Antibody variants against the putative acetyltransferase YjaB

A tryptophan on a helix of YjaB, a putative bacterial N-acetyltransferase, marked the site studied here, forming an aromatic pocket with a tyrosine and two phenylalanines. The binder was an antibody Fv. All structures and binding outcomes described here came from computation, and none was measured.

Target sequence: MIRKFETRDTESIVDVWLSASKLAHPFLSDSFLKKETDNVRNLYLPNAETWVADVDGSVVGFIALLGNEVGGLFVDPHFHGRKLGKALVDQAVSLHGLIELEVFKHNKIGRKFYARYGFEKISEGYNDMSEQFVLRLRYSA

Starting Fv: VH: QITLKESGPTLVKPTQTLTLTCTFSGFPYSIFGDFESWIRQPPGKALEWLASIVFGRAKKYNPSLKSRLTVTKDTSKNQVVLTMTNMDPVDTATYYCARLDSTGLPYWGQGTLVTVSS VL: DIQMTQSPSSLSTSVGDRVTITCRASQDINNKLAWYQQKPGKAPKLLIYDASKLESGVASRFSGSGSGTDFTFTISSLQPEDVATYFCQQYNTLLLTFGQGTKLEIK

Predicted starting complex, target first:
């Protein structure tokens, strides 16, 4: 079920993040993934409000927030189709009422999920670092 | 090649608003978004953190200066902009932009000296 | 706010000497402590992170130790090029704070 992140969850969250990122971004180098893993452990998680999807004692998804900004939403690919993404977003909405996030324009699965959830696009912009168009989405309860 | 560079005026009169731009390039894509910080250093004095963009979009401010600061990010130009209102001679300092990661601040711009005087 | 108290404010010593600089945090910072070297007119350069880990490309004569609230930076054998101001900094919170600095000179 959905519960608050605890420090013991750190490596499970790293594993979920790696699995989802390799699926979504297959060209990422090993050196990039190692550096970002250190950032997840030591910078992002300590400074974010994080909620986990716990399925029978296993952490298989998480949502990380700073205020009403969703910094990341990740679900283990093997657990897709179980509405865990919805459950994680429901927790964020129940706590914050209004949330915002960004999604790559080319991420068709993510965009479909957010549209079905009821997010509205409020802007679109080009991100030079990723060389991708990015949509800014908002949901108000 | 990873770079950060500060740009903006080097001389500002008291009460004016300072606007500084940090242009960054060469950083790899970050899935969570980047952390970019503004830090200043008065001549011969300690470094003081001013403001940050965190997770690539959220904002944090030094509480003692919060009413005077605005930080924004323009991802289409790889720029982070700092605005500081009501400048005073005590605000004379070198202003740096820097990148925060799991190791602290490994990347800094060269800094730009801003003098506040009549 | 987490306050960082650094000492001494300055020191002067000889080439080859061991240099020790201390930094105290007002609360536990989970070893999220960095040490920087700054030469006149230049931006700070990261030397040590996580209290004791050497940044890539930094000479092995530099080291860091400590935990909790009390941290130490050491130069095992001072070299002429080490003349600089050294700062500690905590990054346990996003409200980053710095020590006042230690100006290091050679006699």
């Amino acid at each position: 079920m959905i519960r608050k992140f605890e420090t013991r969850d750190t490596e499970s969250i790293v594993d979920v993040w790696l699995s989802a990122s390799k699926l979504a971004h297959p060209f990422l180098s090993d050196s990039f993934l190692k550096k970002e893993t250190d950032n997840v452990r030591n910078l992002y998680l300590p400074n974010a409000e994080t909620w986990v999807a716990d399925v029978d004692g296993s952490v298989v998804g998480f949502i990380a927030l700073l205020g009403n900004e969703v910094g990341g939403l990740f679900v283990d690919p093997h657990f897709h189709g179980r509405k865990l993404g919805k459950a994680l977003v429901d927790q964020a909405v129940s706590l914050h009422g209004l949330i915002e996030l960004e999604v790559f324009k080319h991420n068709k699965i993510g965009r479909k999920f957010y549209a079905r959830y009821g997010f509205e696009k409020i802007s679109e912009g080009y991100n030079d670092m990723s060389e991708q168009f990015v949509l800014r989405l908002r949901y108000s309860a | 090649q990873i770079t950060l560079k500060e740009s903006g005026p080097t001389l500002v009169k008291p009460t004016q608003t300072l606007t500084l731009t940090c242009t960054f390039s060469g950083f790899p894509y970050s899935i969570f978004g980047d952390f970019e910080s503004w830090i200043r250093q008065p001549p011969g004095k300690a470094l003081e953190w001013l403001a940050s963009i965190v997770f690539g979009r959220a904002k944090k401010y030094n509480p003692s200066l919060k009413s005077r600061l605005t930080v924004t990010k323009d991802t289409s130009k790889n720029q982070v902009v700092l605005t500081m209102t009501n400048m005073d001679p005590v605000d004379t300092a070198t202003y740096y932009c820097a990148r925060l990661d799991s190791t602290g601040l490994p990347y800094w711009g060269q800094g730009t000296l801003v003098t506040v005087s009549s | 706010d987490i306050q960082m108290t650094q000492s001494p404010s300055s020191l002067s010593t000889s080439v080859g000497d061991r240099v020790t600089i201390t930094c105290r945090a007002s609360q536990d910072i989970n070893n999220k402590l960095a040490w920087y070297q700054q030469k006149p007119g230049k931006a700070p350069k990261l030397l040590i992170y996580d209290a004791s880990k050497l940044e890539s490309g930094v000479a092995s004569r530099f080291s860091g130790s400590g935990s909790g609230t009390d941290f130490t930076f050491t130069i095992s054998s001072l070299q002429p090029e080490d003349v600089a101001t050294y700062f500690c900094q905590q990054y346990n919170t996003l409200l980053l704070t710095f020590g006042q600095g230690t100006k290091l000179e050679i006699k």

Antibody residues carry HC or LC for the heavy or light chain, and residues without a prefix belong to the target. Numbering is sequential along each chain and follows no antibody scheme.

In the starting model, CDR-H1 placed HC F32 among W17, V40, Y44, F62 and F74. CDR-H2 lay across the strand residues L66 and E69, while CDR-H3 met the helix bearing N39 and L43. Each variant was compared with its parent, the best design up to that point.

HC Y29W, in CDR-H1, was predicted to leave binding about the same. The tyrosine had rested on F104 and S130. The larger indole also reached H25, L28 and M129, but the added coverage brought no evident benefit, and the parent stayed.

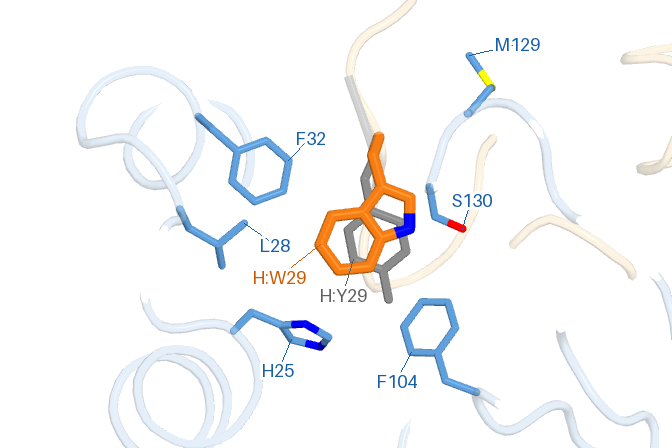
HC Y29W near H25, L28, F104 and M129, with the old side chain gray, the new one orange and target residues blue. These views use one predicted model apiece and draw its polar contacts as dashes; the text goes by what most predictions agree on, which may be fewer bonds.

HC G33Y, in the same loop, made little difference to predicted binding. The glycine had only grazed Y44, whereas the tyrosine hydrogen-bonded to it through the backbone. Elsewhere HC Y107 gained a hydrogen bond to K35 and HC I31 lost contact with W17, so gains and losses may have cancelled. Glycine was retained.

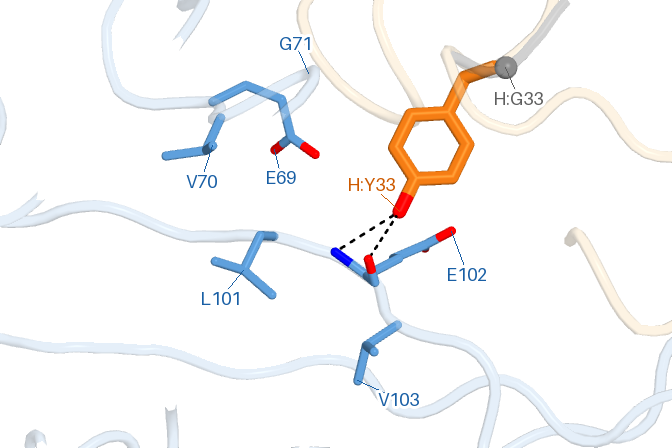
HC G33Y with target E69, G71 and E102.

HC Y29R/LC L94H was predicted to weaken binding greatly. It removed the aromatic ring on F104 and the CDR-L3 leucine on N47. The variant could not be placed reliably on the target, so there were no new contacts to explain the loss or assign it to either replacement.

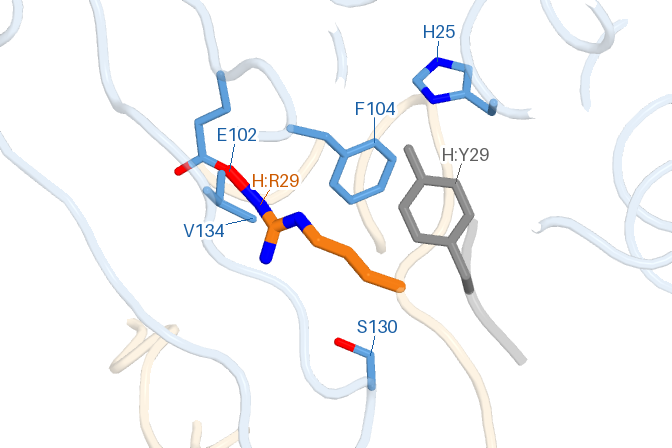
HC Y29R with target H25, E102 and F104.

With HC Y29S/I31L, predicted binding was essentially unchanged. The small serine gave up the packing on F104. The leucine kept W17 and H25 but exchanged F74 and a backbone hydrogen bond to E36 for contacts with L28 and target F32. One replacement may have offset the other, and neither was kept.

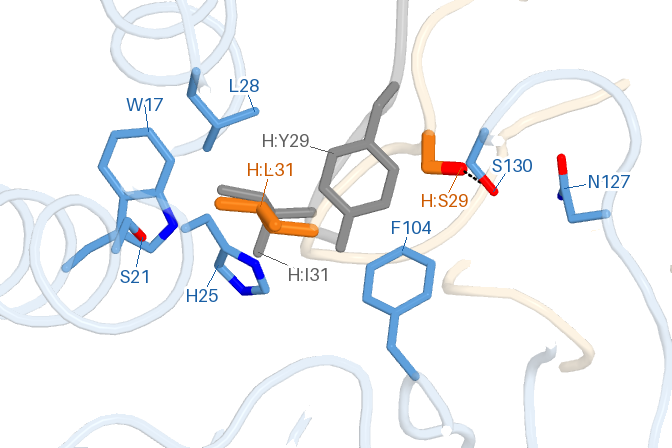
HC Y29S/I31L among W17, H25, L28 and F104.

HC I31P/F35I, both in CDR-H1, was predicted to strengthen binding and became the parent. Proline sat against W17, H25, L28 and target F32, much as leucine had. The new isoleucine kept the phenylalanine's contact with L43 but left Y44. Between them, HC F32 reached A64 and the HC G33 backbone hydrogen-bonded to Y44. A stiffer, less crowded loop may have settled better into the pocket, though the credit belonged to the pair.

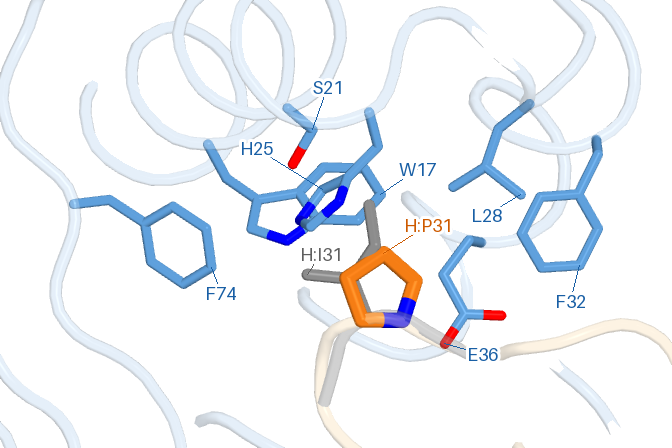
HC I31P among W17, H25, L28 and target F32.

A large weakening of binding was predicted for HC A58S/S102T. The CDR-H2 alanine had touched L66 and E69, and the CDR-H3 serine had hydrogen-bonded to N39 through both backbone and side chain. Either spot might have lacked room for an extra atom, but no dependable model of the complex emerged to show this.

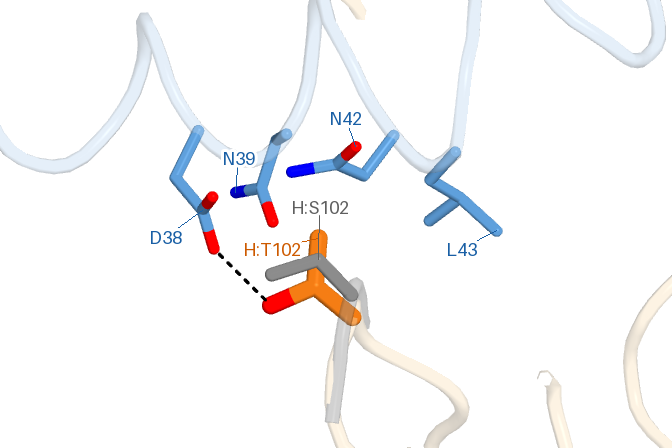
HC S102T beside D38, N39, N42 and L43.

HC P31T/K60D was predicted to weaken binding. Threonine touched W17 and F74 but lost the proline's contacts with H25, L28 and target F32. In CDR-H2, the short aspartate no longer reached L66 as the lysine had. Lost nonpolar packing at either position could have accounted for the result.

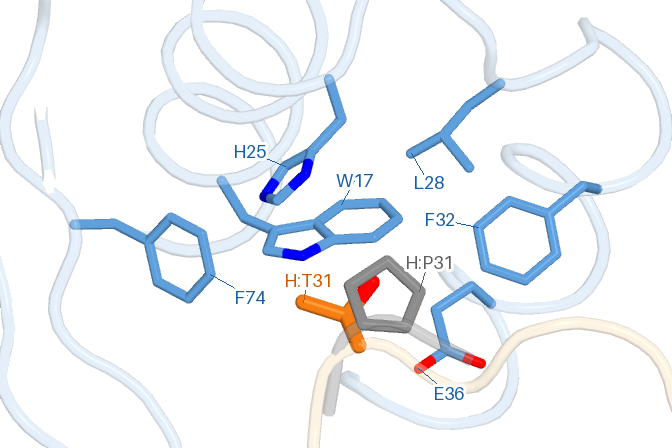
HC P31T with W17, H25, L28 and F74.

Weaker binding was also predicted for HC Y29I/L100F. Isoleucine held on to F104 and S130 and picked up Q132, but lost target F27 and L28, which the tyrosine reached in this parent. The CDR-H3 phenylalanine, despite its bulk, met only L43, as leucine had. HC R57 also switched its salt bridge from E102 to E100, and no single cause stood out.

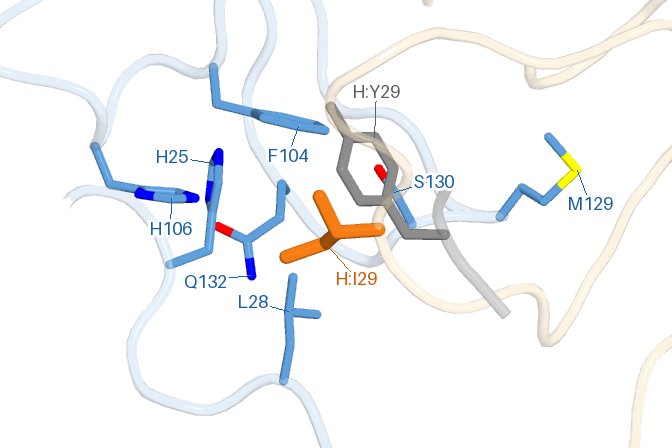
HC Y29I near L28, F104, S130 and Q132.

HC G56A, in CDR-H2, was predicted to strengthen binding greatly and was carried forward. Glycine had made no lasting contact, whereas the alanine methyl lay against E102. Next door, the HC R57 backbone gained a hydrogen bond to E69, and farther off HC P31 reached L33. The methyl probably filled a small gap while restricting a flexible turn.

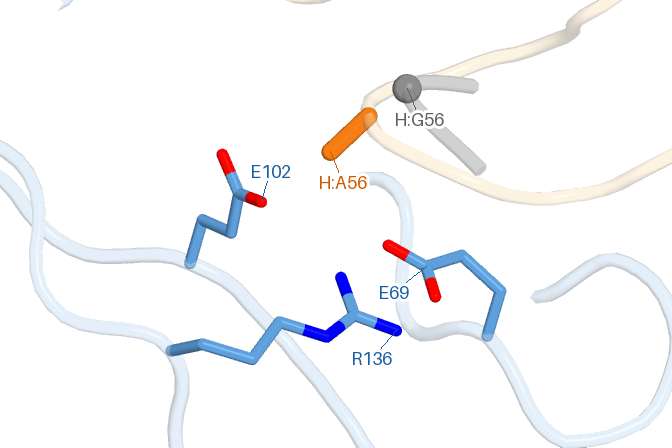
HC G56A beside E69, E102 and R136.

HC A56G/K60I was predicted to weaken binding. The return to glycine removed the E102 contact, and the neighbouring backbone bond to E69 disappeared too. The branched isoleucine only brushed L66, where lysine had packed. Undoing the alanine seemed enough to explain the loss, leaving the isoleucine's own effect uncertain.

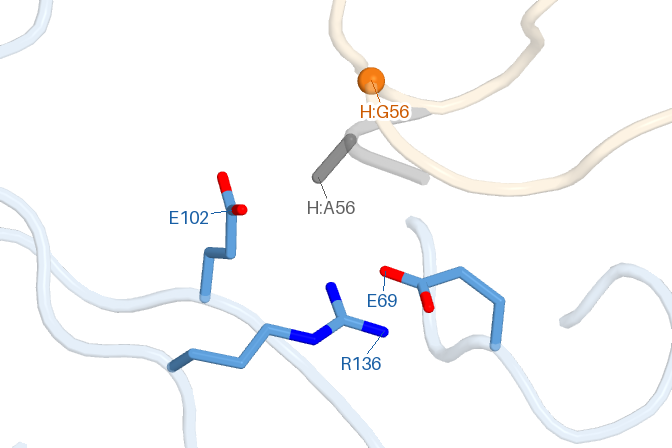
HC A56G beside E69, E102 and R136.

The pair HC A58H/L100Y was predicted to weaken binding severely. Larger, partly polar rings replaced the alanine against L66 and E69 and the leucine against L43. Crowding was plausible, but the modelled complex was too uncertain to interpret.

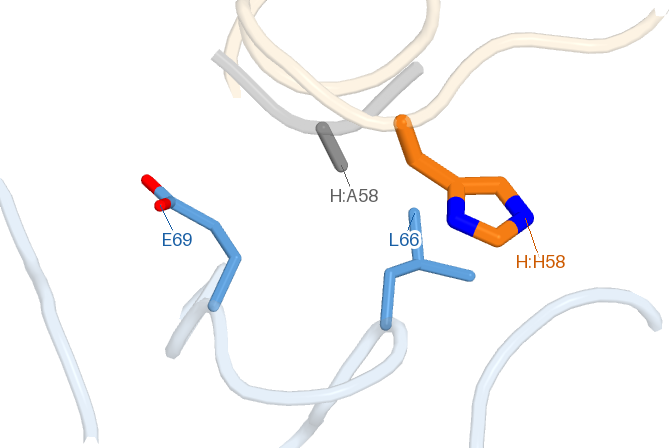
HC A58H with target L66 and E69.

On its own, HC R99V in CDR-H3 was predicted to weaken binding greatly. The arginine had made only glancing contact with M129, and the valine variant had no trustworthy placement, so contacts did not explain this. The arginine may have supported the antibody's own loops.

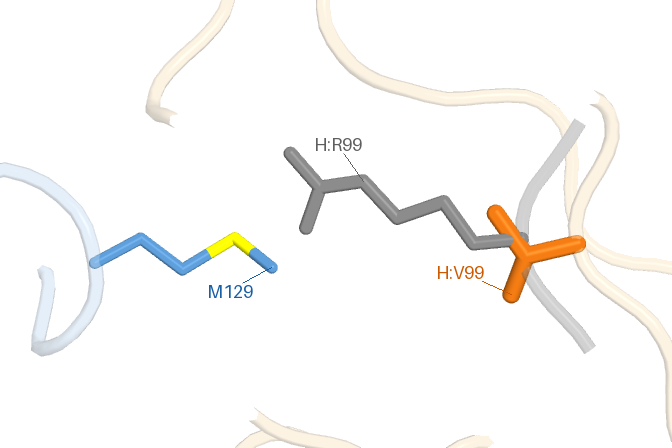
HC R99V with target M129.

For HC Y29W/P31H, the prediction was weaker binding. Tryptophan traded L28 for M129. Histidine hydrogen-bonded to the G71 backbone and touched F74, but gave up the proline's packing on W17, H25, L28 and L33. Since HC Y29W had been neutral in an earlier parent, histidine was the likelier cause, although it was not tested alone.

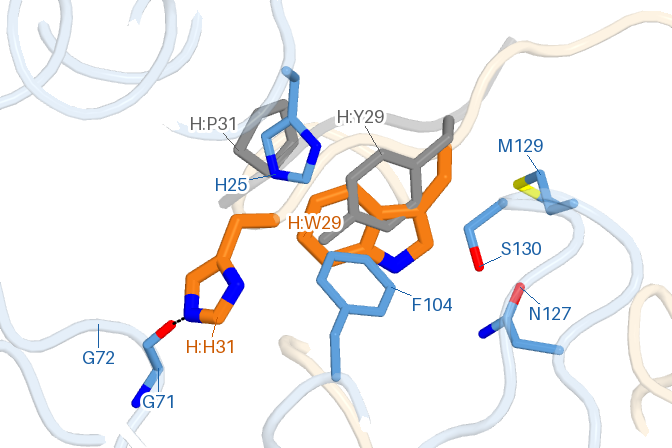
HC Y29W/P31H among H25, G71, F104 and M129.

HC D34S, in CDR-H1, left predicted binding about where it was. The aspartate had skimmed Y44 and M129, and the serine skimmed only Y44, consistent with a side chain contributing little to the interface. The parent was kept.

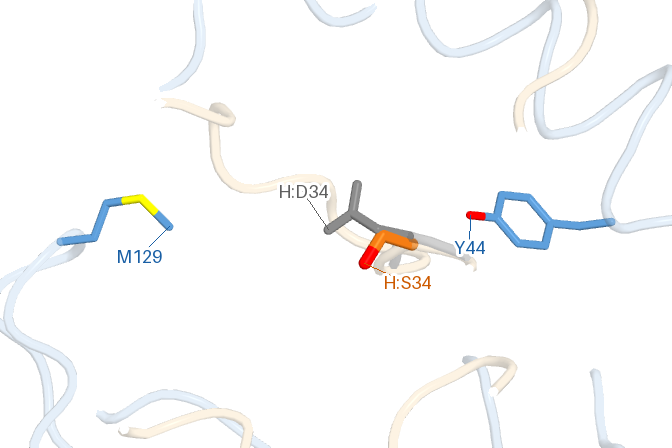
HC D34S near Y44 and M129.

HC A56S was predicted to weaken binding. Serine preserved the packing on E102 and added a hydrogen bond to it, but the bonds from HC R57 to E69 and from framework HC T75 to Y126 were lost. The new bond perhaps failed to repay the cost of desolvating the hydroxyl and shifting its neighbours.

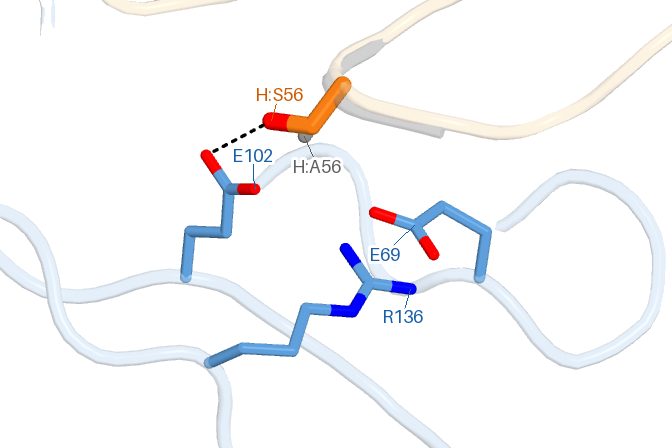
HC A56S beside E69, E102 and R136.

HC D34S/R57N was predicted to strengthen binding, and both replacements were kept. The serine again scarcely met Y44. In CDR-H2, the arginine had formed a salt bridge with E102 but had also put a positive charge close to R136. Asparagine gave up both, keeping the backbone bond to E69 and the packing on R136, while HC T75 gained a hydrogen bond to E102. Because HC D34S alone had been neutral in this parent, the gain pointed to HC R57N, plausibly through relief of charge repulsion.

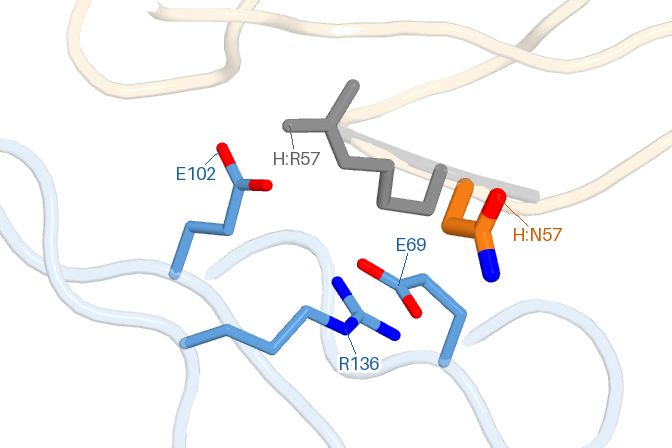
HC R57N beside E69, E102 and R136.

The best design overall carried HC I31P/D34S/F35I/G56A/R57N with an unchanged light chain. It was predicted to bind far more strongly than the start, and its interface was modelled with confidence.

Final Fv: VH: QITLKESGPTLVKPTQTLTLTCTFSGFPYSPFGSIESWIRQPPGKALEWLASIVFANAKKYNPSLKSRLTVTKDTSKNQVVLTMTNMDPVDTATYYCARLDSTGLPYWGQGTLVTVSS VL: DIQMTQSPSSLSTSVGDRVTITCRASQDINNKLAWYQQKPGKAPKLLIYDASKLESGVASRFSGSGSGTDFTFTISSLQPEDVATYFCQQYNTLLLTFGQGTKLEIK

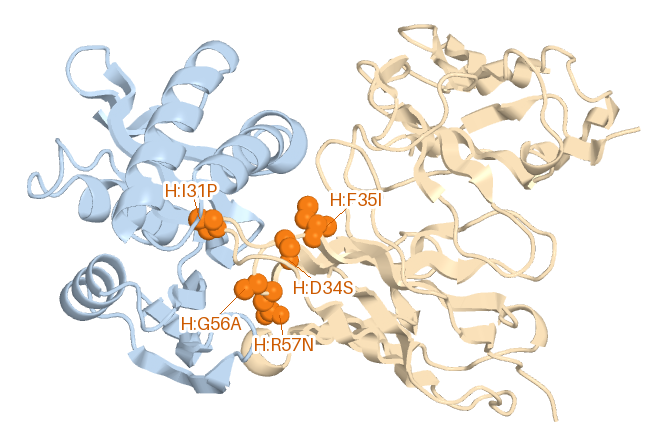
The final complex, with YjaB pale blue, the Fv pale orange and side chains that differ from the start as orange spheres.

Taken together, the predictions favored a compact, nonpolar CDR-H1 in the pocket around W17. HC F32 filled it, though that residue was never varied, and HC P31 and HC I35 were favored as a pair, covering the rim at H25 and L28 and the helix at L43. HC position 29 accepted tyrosine or tryptophan over F104, with no reward for the larger ring. HC F55 and HC K60 on L66 and HC L100 on L43 extended the packing, while HC S30 and HC S102 supplied hydrogen bonds to E36 and N39. At the charged patch of E69, E102 and R136, the models preferred modest, neutral side chains: alanine at HC 56 and asparagine at HC 57.

The predictions argued against glycine or serine at HC 56, a positive charge beside R136, and exchanging HC R99 for valine. More tentatively, because the evidence came from paired replacements, they disfavored polar residues at HC 31, arginine or isoleucine at HC 29, shorter side chains at HC 60, histidine at LC 94, and added bulk at HC 58, HC 100 or HC 102.